# Recognition of a Polyphosphate Kinase-2-Related Protein by a Minibinder

The target is a polyphosphate kinase-2-related domain-containing protein from Bacillales.

Target sequence: MLNRFRLHQSEEVDLSSFDPEETGGIESKDQIRAEYEDLQERLKELQDKLYAGKSHAVLIIFQGMDCSGKDGVIKKVLANLNPQGFRAESFKKPTADEAAHDFLWRTHKVMPAKGYMAAFNRSYYEDVLITRVHGLISDEEADRRLDHIRHFEALLLDNHVVIIKIFLHISPEFQLGKIRERLESPEKLWKFDMSDLQERRYWEEYRKAYEVALARSAKKRSPWYVVPANKRWFRDYLVLRIIVEELEALPLQYPTPEIDLAGLFDDRNDRRPEA

Starting binder sequence: SEERKEKAEELAEKINSHLQFLGELMENGNEEAEELLRQMQELMIKALREKAGGPDDIEEILEKLNEEDIEEVLEEMFRDPEYQELMEKVDELG

Predicted complex (target, then binder):
Amino acid sequence: MLNRFRLHQSEEVDLSSFDPEETGGIESKDQIRAEYEDLQERLKELQDKLYAGKSHAVLIIFQGMDCSGKDGVIKKVLANLNPQGFRAESFKKPTADEAAHDFLWRTHKVMPAKGYMAAFNRSYYEDVLITRVHGLISDEEADRRLDHIRHFEALLLDNHVVIIKIFLHISPEFQLGKIRERLESPEKLWKFDMSDLQERRYWEEYRKAYEVALARSAKKRSPWYVVPANKRWFRDYLVLRIIVEELEALPLQYPTPEIDLAGLFDDRNDRRPEA
Amino acid sequence: SEERKEKAEELAEKINSHLQFLGELMENGNEEAEELLRQMQELMIKALREKAGGPDDIEEILEKLNEEDIEEVLEEMFRDPEYQELMEKVDELG
């Protein structure tokens, strides 16, 4: 099932070949309720093992068009994790301090340590997306940045960071509907951003920039998942399932405590009598 | 123009800041903030509809508006006396 959403190594990515309404043959949220609850419990156990064993760090990157649900999926899928071993990071327009450094600096400094999980709402991929779409860098520079990203992720992988990359795939009609919902609902109006109206006009430019980024950075050890996100219940289910299956493939274990039983019971040769 | 785009970005950020401020107050149970959000919603929809030439359907309105149209809506909203009065009420809550 997951292989149809996974990108490994692709010379070309065509996002139009992925249906944002896709639900994997599942007809309703009710059909997966029991499995979703099971996956939540399995994720909790996997985090406990990760935190105690400290064998790996886990990085989960969420990318997608505006209104694709990056914040929502983190809140729904990852909110119940132990906060001592999990954090979410958001990357907006760089601050002046961030802009004074290379484009990987601000994300590198917040990478998870072994035993920890981190979810990124946006990432260093923004520096080949919005910057490319608005002409802030040339295509040549964007290509060099993609090379740097590939090597950076390889460095992280070599140091036992598990990288799970999720592209939340929506239709332009879904995005428009979300914008309308925010405008029409006073309780949701605070989520509305006027720039969303301006940025949606660049849909095709963003689509092309994403297709290049996905194609150039999808690898067997750091795959991209194209997650259909028009149906929120399926989005949440598929993201949770991806994370659980990726972590279950790791040899996560609780540490084995060491007890020196020989020192307690065999003291004839080496231990001096207490007074 | 680049100058007009930069000004529109400043106005959009100011609107977004007000929306976020009122939203935080509303989540904390502030009924006046909820009413001000509703009033801001009404003004925004009115301005967008007027620029689009009158369709009632919000999605149709948003499909008709280009980037220049949005820039003009922002400028018109900040000149609207009703919006200016709303801004004063928002400032009084801060």

All structures and outcomes here are model predictions, plausible but untested by experiment.

## 1. N66S

The binder's loop residue N66 only grazes target R201. With serine there, predicted binding is essentially unchanged, and the starting sequence remains the working design. S66 grazes R201 too, while binder L37 loses its contact with target L189. So marginal a position probably contributes little.

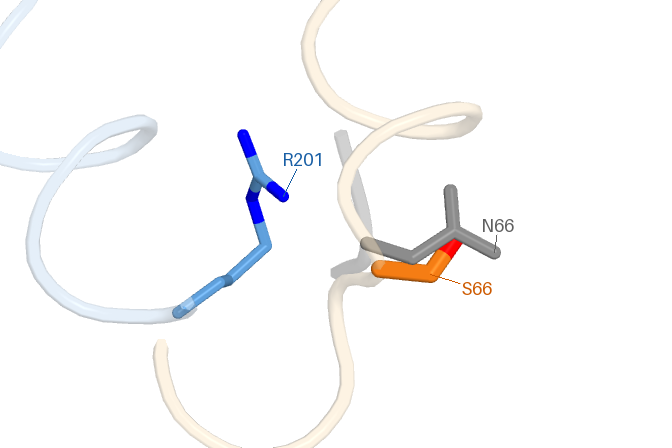
N66S is shown beside target R201, with the old side chain in gray, the new one in orange and target residues in blue. In every panel, a dashed line is a polar contact in that particular model; the discussion ignores those that don't recur across predictions.

## 2. L19V and E59Y

L19, in the binder's helix 1, lies against target L189. E59, in helix 3, rests on target L176 and R180 and forms a salt bridge with the arginine. The variant is a far poorer predicted binder and is dropped, with no reliable placement on the target. Valine shortens a hydrophobic contact and tyrosine removes a charge pair, so either could be responsible.

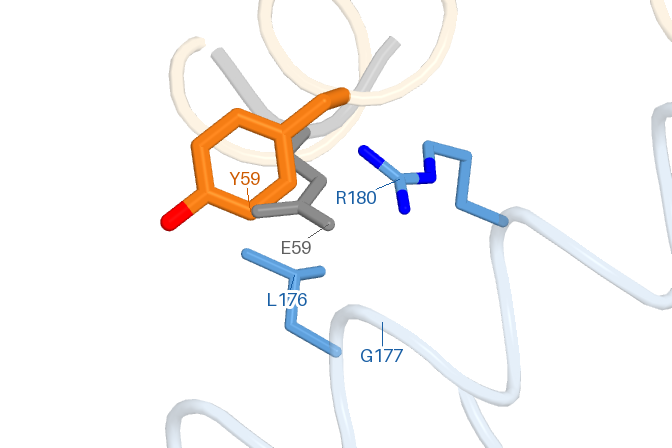
E59Y is shown with target L176, G177 and R180.

## 3. L48Y and E67M

Binder L48, in helix 2, brushes target L183 and L197, while E67, in helix 4, hydrogen-bonds to target Y202. The two mutations yield a much poorer predicted binder and are not kept. The modelled complex is too uncertain to read, but tyrosine may crowd the leucines, and methionine is a weak substitute for a carboxylate as a hydrogen-bond acceptor.

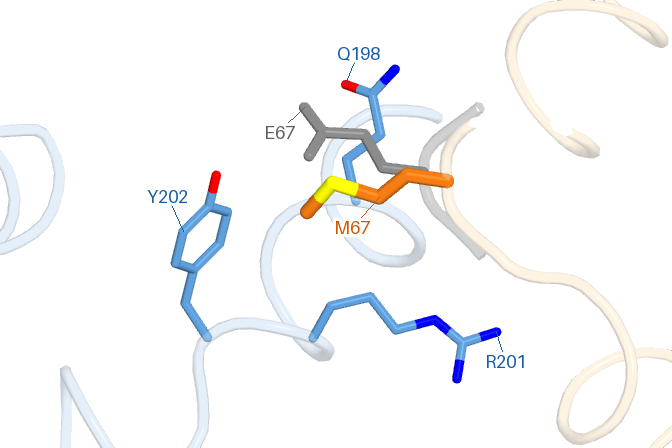
E67M is shown with target Q198, R201 and Y202.

## 4. I45T and E63G

I45, in helix 2, lightly touches target L183. E63, in helix 3, lies on target L176 and pairs with the charge of target R200. This variant is a poorer predicted binder, so the working design stands. No dependable binding arrangement emerges. Glycine removes the side chain and may loosen the helix, although threonine's added polarity could also matter.

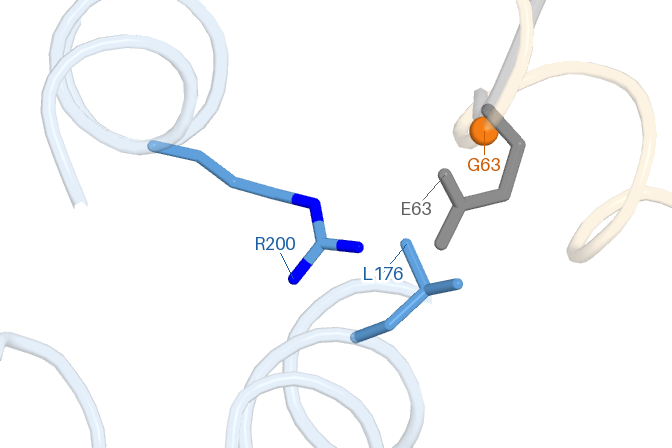
E63G is shown with target L176 and R200.

## 5. N16Q and E34Y

N16, in helix 1, sits against target D193 and hydrogen-bonds to it and to the backbone of target M194. E34, in helix 2, has no persistent partner on the target. The result is a better predicted binder, which becomes the working design. Q16 keeps the D193 interactions without the backbone bond, and Y34 settles on target P186 and E187. Aromatic rings pack well on proline, and removing a negative charge near E187 may help, but neither mutation is tested alone.

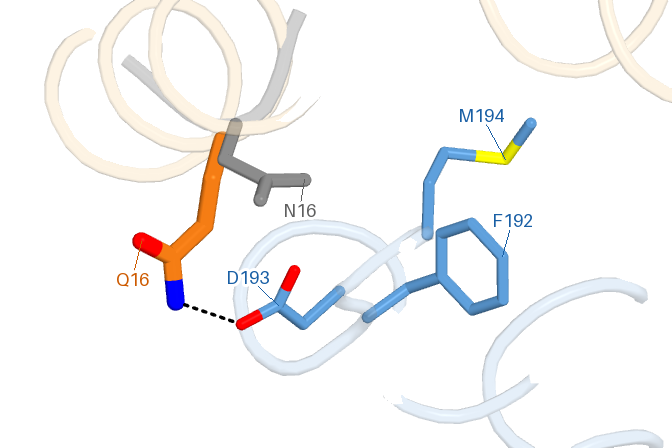
N16Q is shown with target F192, D193 and M194.

## 6. E13Q and R38K

E13, in helix 1, just reaches target K93, and R38, in helix 2, leans on target P186. The variant is a comparable predicted binder and is not adopted. Q13 has no lasting target contact, while K38 still leans on the proline, presumably because lysine offers a similar aliphatic stem.

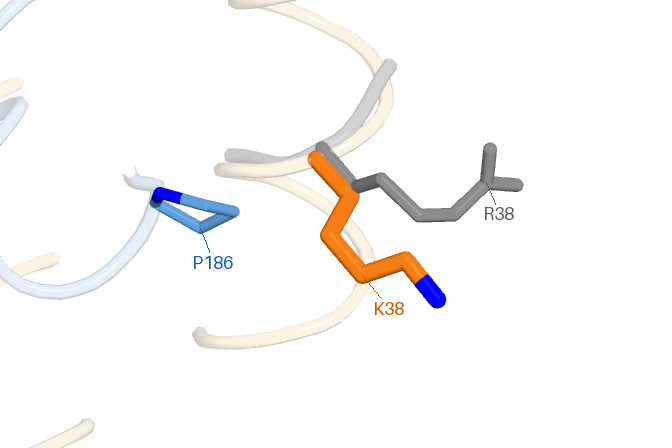
R38K is shown with target P186.

## 7. I58N and L65W

I58, in helix 3, packs against target R180 and E184, and the backbone of binder loop residue L65 hydrogen-bonds to target R201. A far poorer predicted binder results, and both mutations are discarded. The model cannot place it with confidence. Asparagine may cover the carbon stems of R180 and E184 badly, or tryptophan may distort the loop.

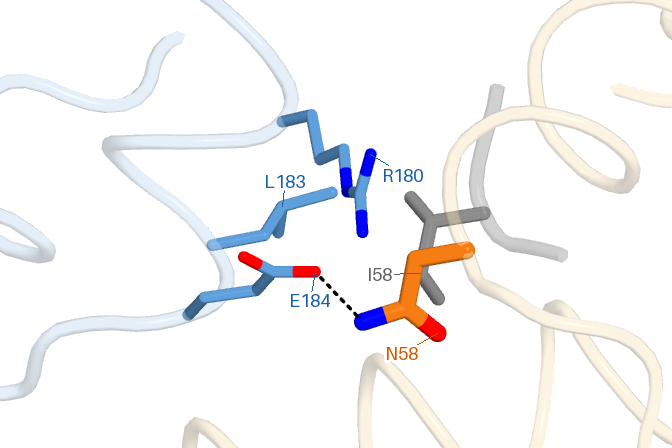
I58N is shown with target R180, L183 and E184.

## 8. A12I and E27F

Both residues lie in helix 1, where A12 now scarcely reaches target M194 and E27 skims target W190. Together the mutations make a better predicted binder, and both enter the working design. I12 packs on target M194 and S195, F27 meets W190, and binder I70 gains contact with M194. Larger nonpolar side chains probably bury these hydrophobic target residues more fully, though their separate shares are unknown.

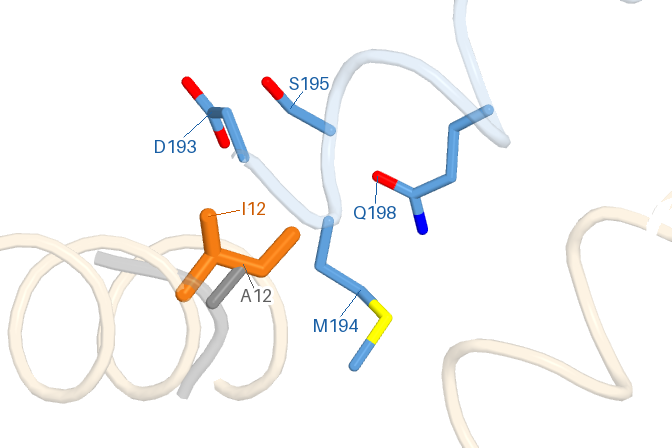
A12I is shown with target D193, M194, S195 and Q198.

## 9. I12V and E63G

In the working design, I12 covers target M194 and S195, and E63 rests on target L176. This variant is a much poorer predicted binder and is set aside. V12 retains only M194, and G63 makes no stable contact. Binder L19 also loses target F192, and I70 loses M194. Both variants containing E63G fare worse, which casts suspicion on glycine without isolating its effect.

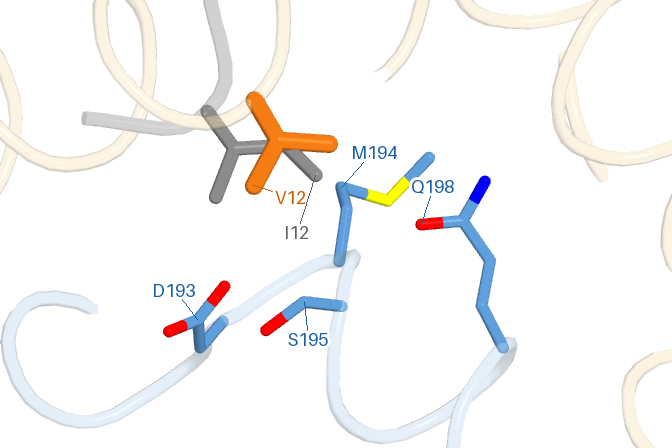
I12V is shown with target D193, M194, S195 and Q198.

## 10. E59I and E67Q

Binder E59 supplies the salt bridge to target R180, and E67 the hydrogen bond to target Y202. Replacing both gives a far poorer predicted binder, which is not kept. I59 still packs on target L176 and R180, and Q67 lies against target Q198, but both polar links are gone. Binder I58 gains target L183, while I70 loses M194 and Q198. Packing apparently cannot make up for losing these acids, which face an arginine-rich surface.

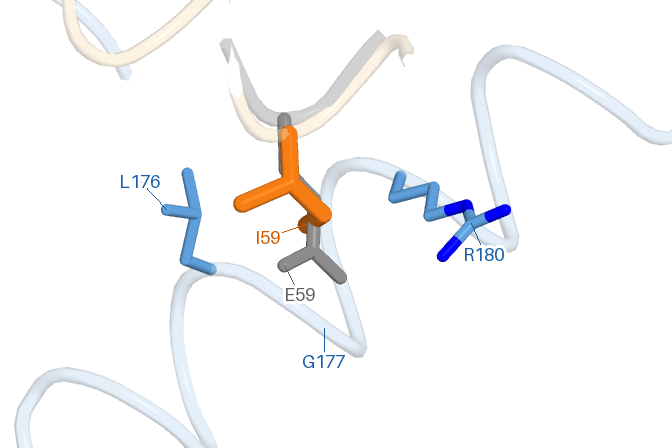
E59I is shown with target L176, G177 and R180.

## 11. E63D and N66E

Binder E63 touches target L176, and N66 sits at the edge of target R201. The variant is neither a better nor a poorer predicted binder, and the working design stays. D63 keeps L176, forms a salt bridge with target R200 and makes a backbone hydrogen bond to R201, while E66 remains peripheral. Binder L62 trades L176 for target R180 and L183, and I70 loses M194. The gains and losses may cancel.

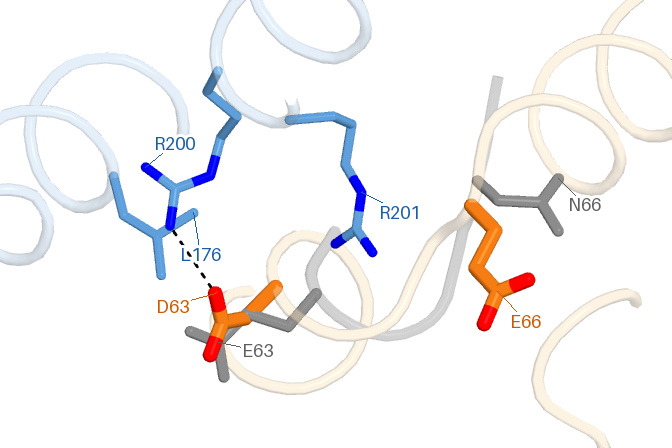
E63D and N66E are shown with target L176, R200 and R201.

## 12. E59D

This mutation shortens the binder acid that lies on target L176 and pairs with target R180. Predicted binding holds level, and E59 is retained. Aspartate preserves both the packing and the salt bridge, and binder L62 gains contact with R180. Charge seems to matter more than length here.

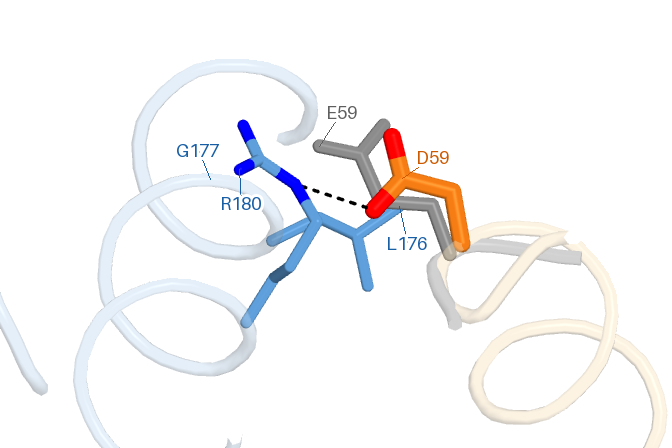
E59D is shown with target L176, G177 and R180.

## 13. Q16S and E59D

Binder Q16 now packs on target D193 and hydrogen-bonds to the backbone of target W190, while E59 pairs with target R180. The variant is an equivalent predicted binder and is not carried forward. D59 keeps the salt bridge, but S16 has no regular contact. Binder L62 gains R180, and I70 loses target M194. Since E59D alone is neutral, the contacts of Q16 appear dispensable, hinting that Y34 drove the gain in variant 5.

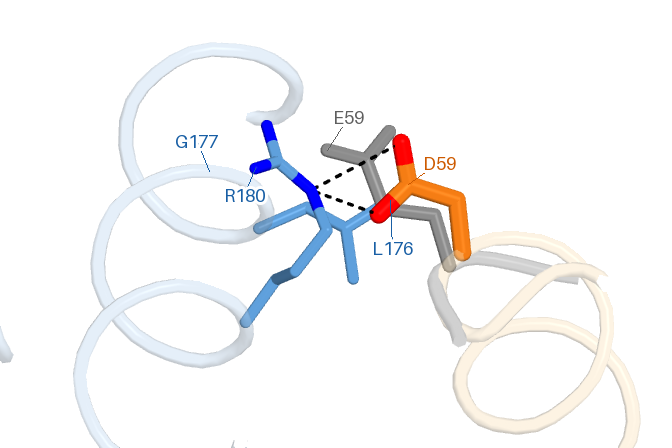
E59D is shown with target L176, G177 and R180.

## 14. L62I

L62, in helix 3, packs against target L176 and L197. Its isomer makes a better predicted binder and joins the working design. I62 keeps both partners and adds target I179. Binder L48 now packs on L197, and E63 regains its salt bridge with target R200. The gain belongs to this mutation alone, probably because branching nearer the backbone fits the hydrophobic patch more closely.

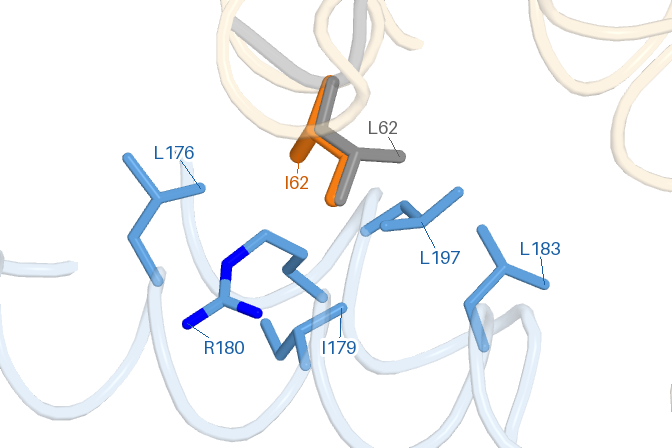
L62I is shown with target L176, I179, R180, L183 and L197.

## 15. I62N

Binder I62 sits among target L176, I179 and L197. With asparagine in its place, the variant is a far poorer predicted binder, and isoleucine stays. No credible complex is modelled. The likely cause is a polar amide facing aliphatic side chains that offer it no hydrogen bonds.

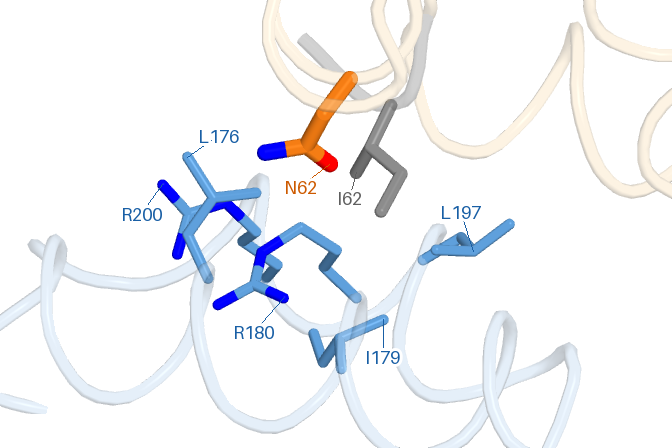
I62N is shown with target L176, I179, R180, L197 and R200, with the variant laid onto the earlier design's pose.

## 16. R38L and L65D

Binder R38 lies on target P186, and L65 makes only glancing contact with target R201. This pair produces a much poorer predicted binder and is rejected. Its position on the target is uncertain, and the old contacts do not explain so large a loss. Both variants that replace L65 fare badly, so that leucine might support the binder's own loop, but neither changes it alone.

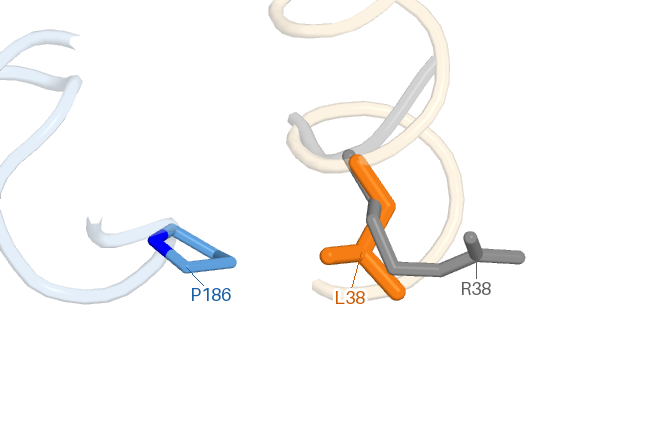
R38L is shown with target P186.

## 17. N28Q and E59D

N28, in helix 1, makes no consistent target contact, while E59 packs on target L176 and R180 and pairs with the latter. The variant is about as good a predicted binder as the working design, which is retained. Q28 also stays clear of the target, D59 preserves the packing and salt bridge, and binder I62 gains contact with R180. Either acid again seems to serve.

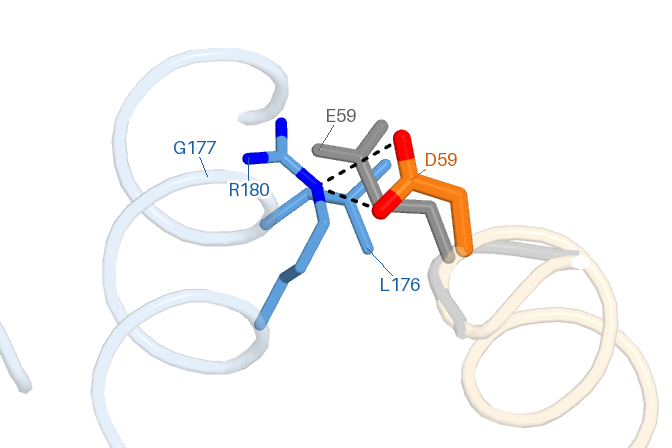
E59D is shown with target L176, G177 and R180.

## The final design

The best design is variant 14, carrying A12I, N16Q, E27F, E34Y and L62I. It is a far better predicted binder than the starting sequence, and its interface is modelled with confidence.

Final binder sequence: SEERKEKAEELIEKIQSHLQFLGELMFNGNEEAYELLRQMQELMIKALREKAGGPDDIEEIIEKLNEEDIEEVLEEMFRDPEYQELMEKVDELG

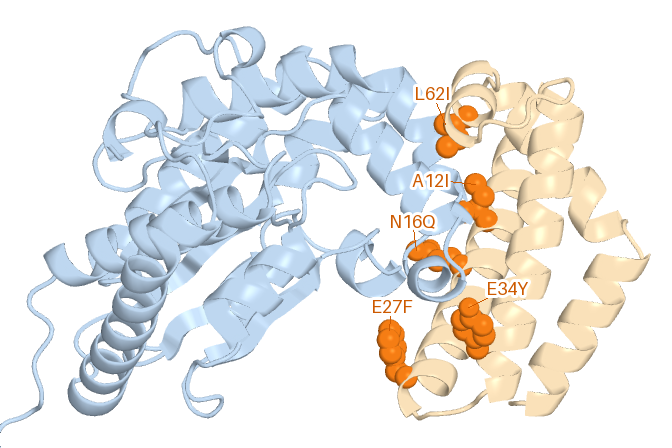
The whole final complex is shown with the target in pale blue, the binder in pale orange and the side chains that differ from the start as orange spheres.

## What the target asks of a binder

The predictions favor well-fitted nonpolar side chains over the target's hydrophobic surface. The clearest case is binder position 62, facing target L176, I179 and L197, where isoleucine outperforms leucine and asparagine is strongly disfavored. Binder I12, I70 and L74 cover target M194, and L19, L37, M44, I45 and L48 cover target L183, L189, F192 and L197 between them. Aromatic residues at binder positions 27 and 34, against target W190 and P186, each arrive in a favorable pair of mutations.

Around this packing, the predictions favor acids at binder positions 59 and 63, opposite target R180 and R200, with either glutamate or aspartate accepted. The final model also has binder E67 hydrogen-bonded to target Y202, Q41 bonded to the backbone of target L183 and E184, and E9 paired with target K93. Binder positions 13, 16, 28 and 66 tolerate the polar replacements tried, and position 38 accepts lysine.

Above all, the predictions argue against a polar residue at binder position 62. On the weaker evidence of paired mutations, they also discourage removing the acid at 59 or 67, placing glycine at 63, shrinking or adding polarity to the hydrophobic contacts, and replacing L65.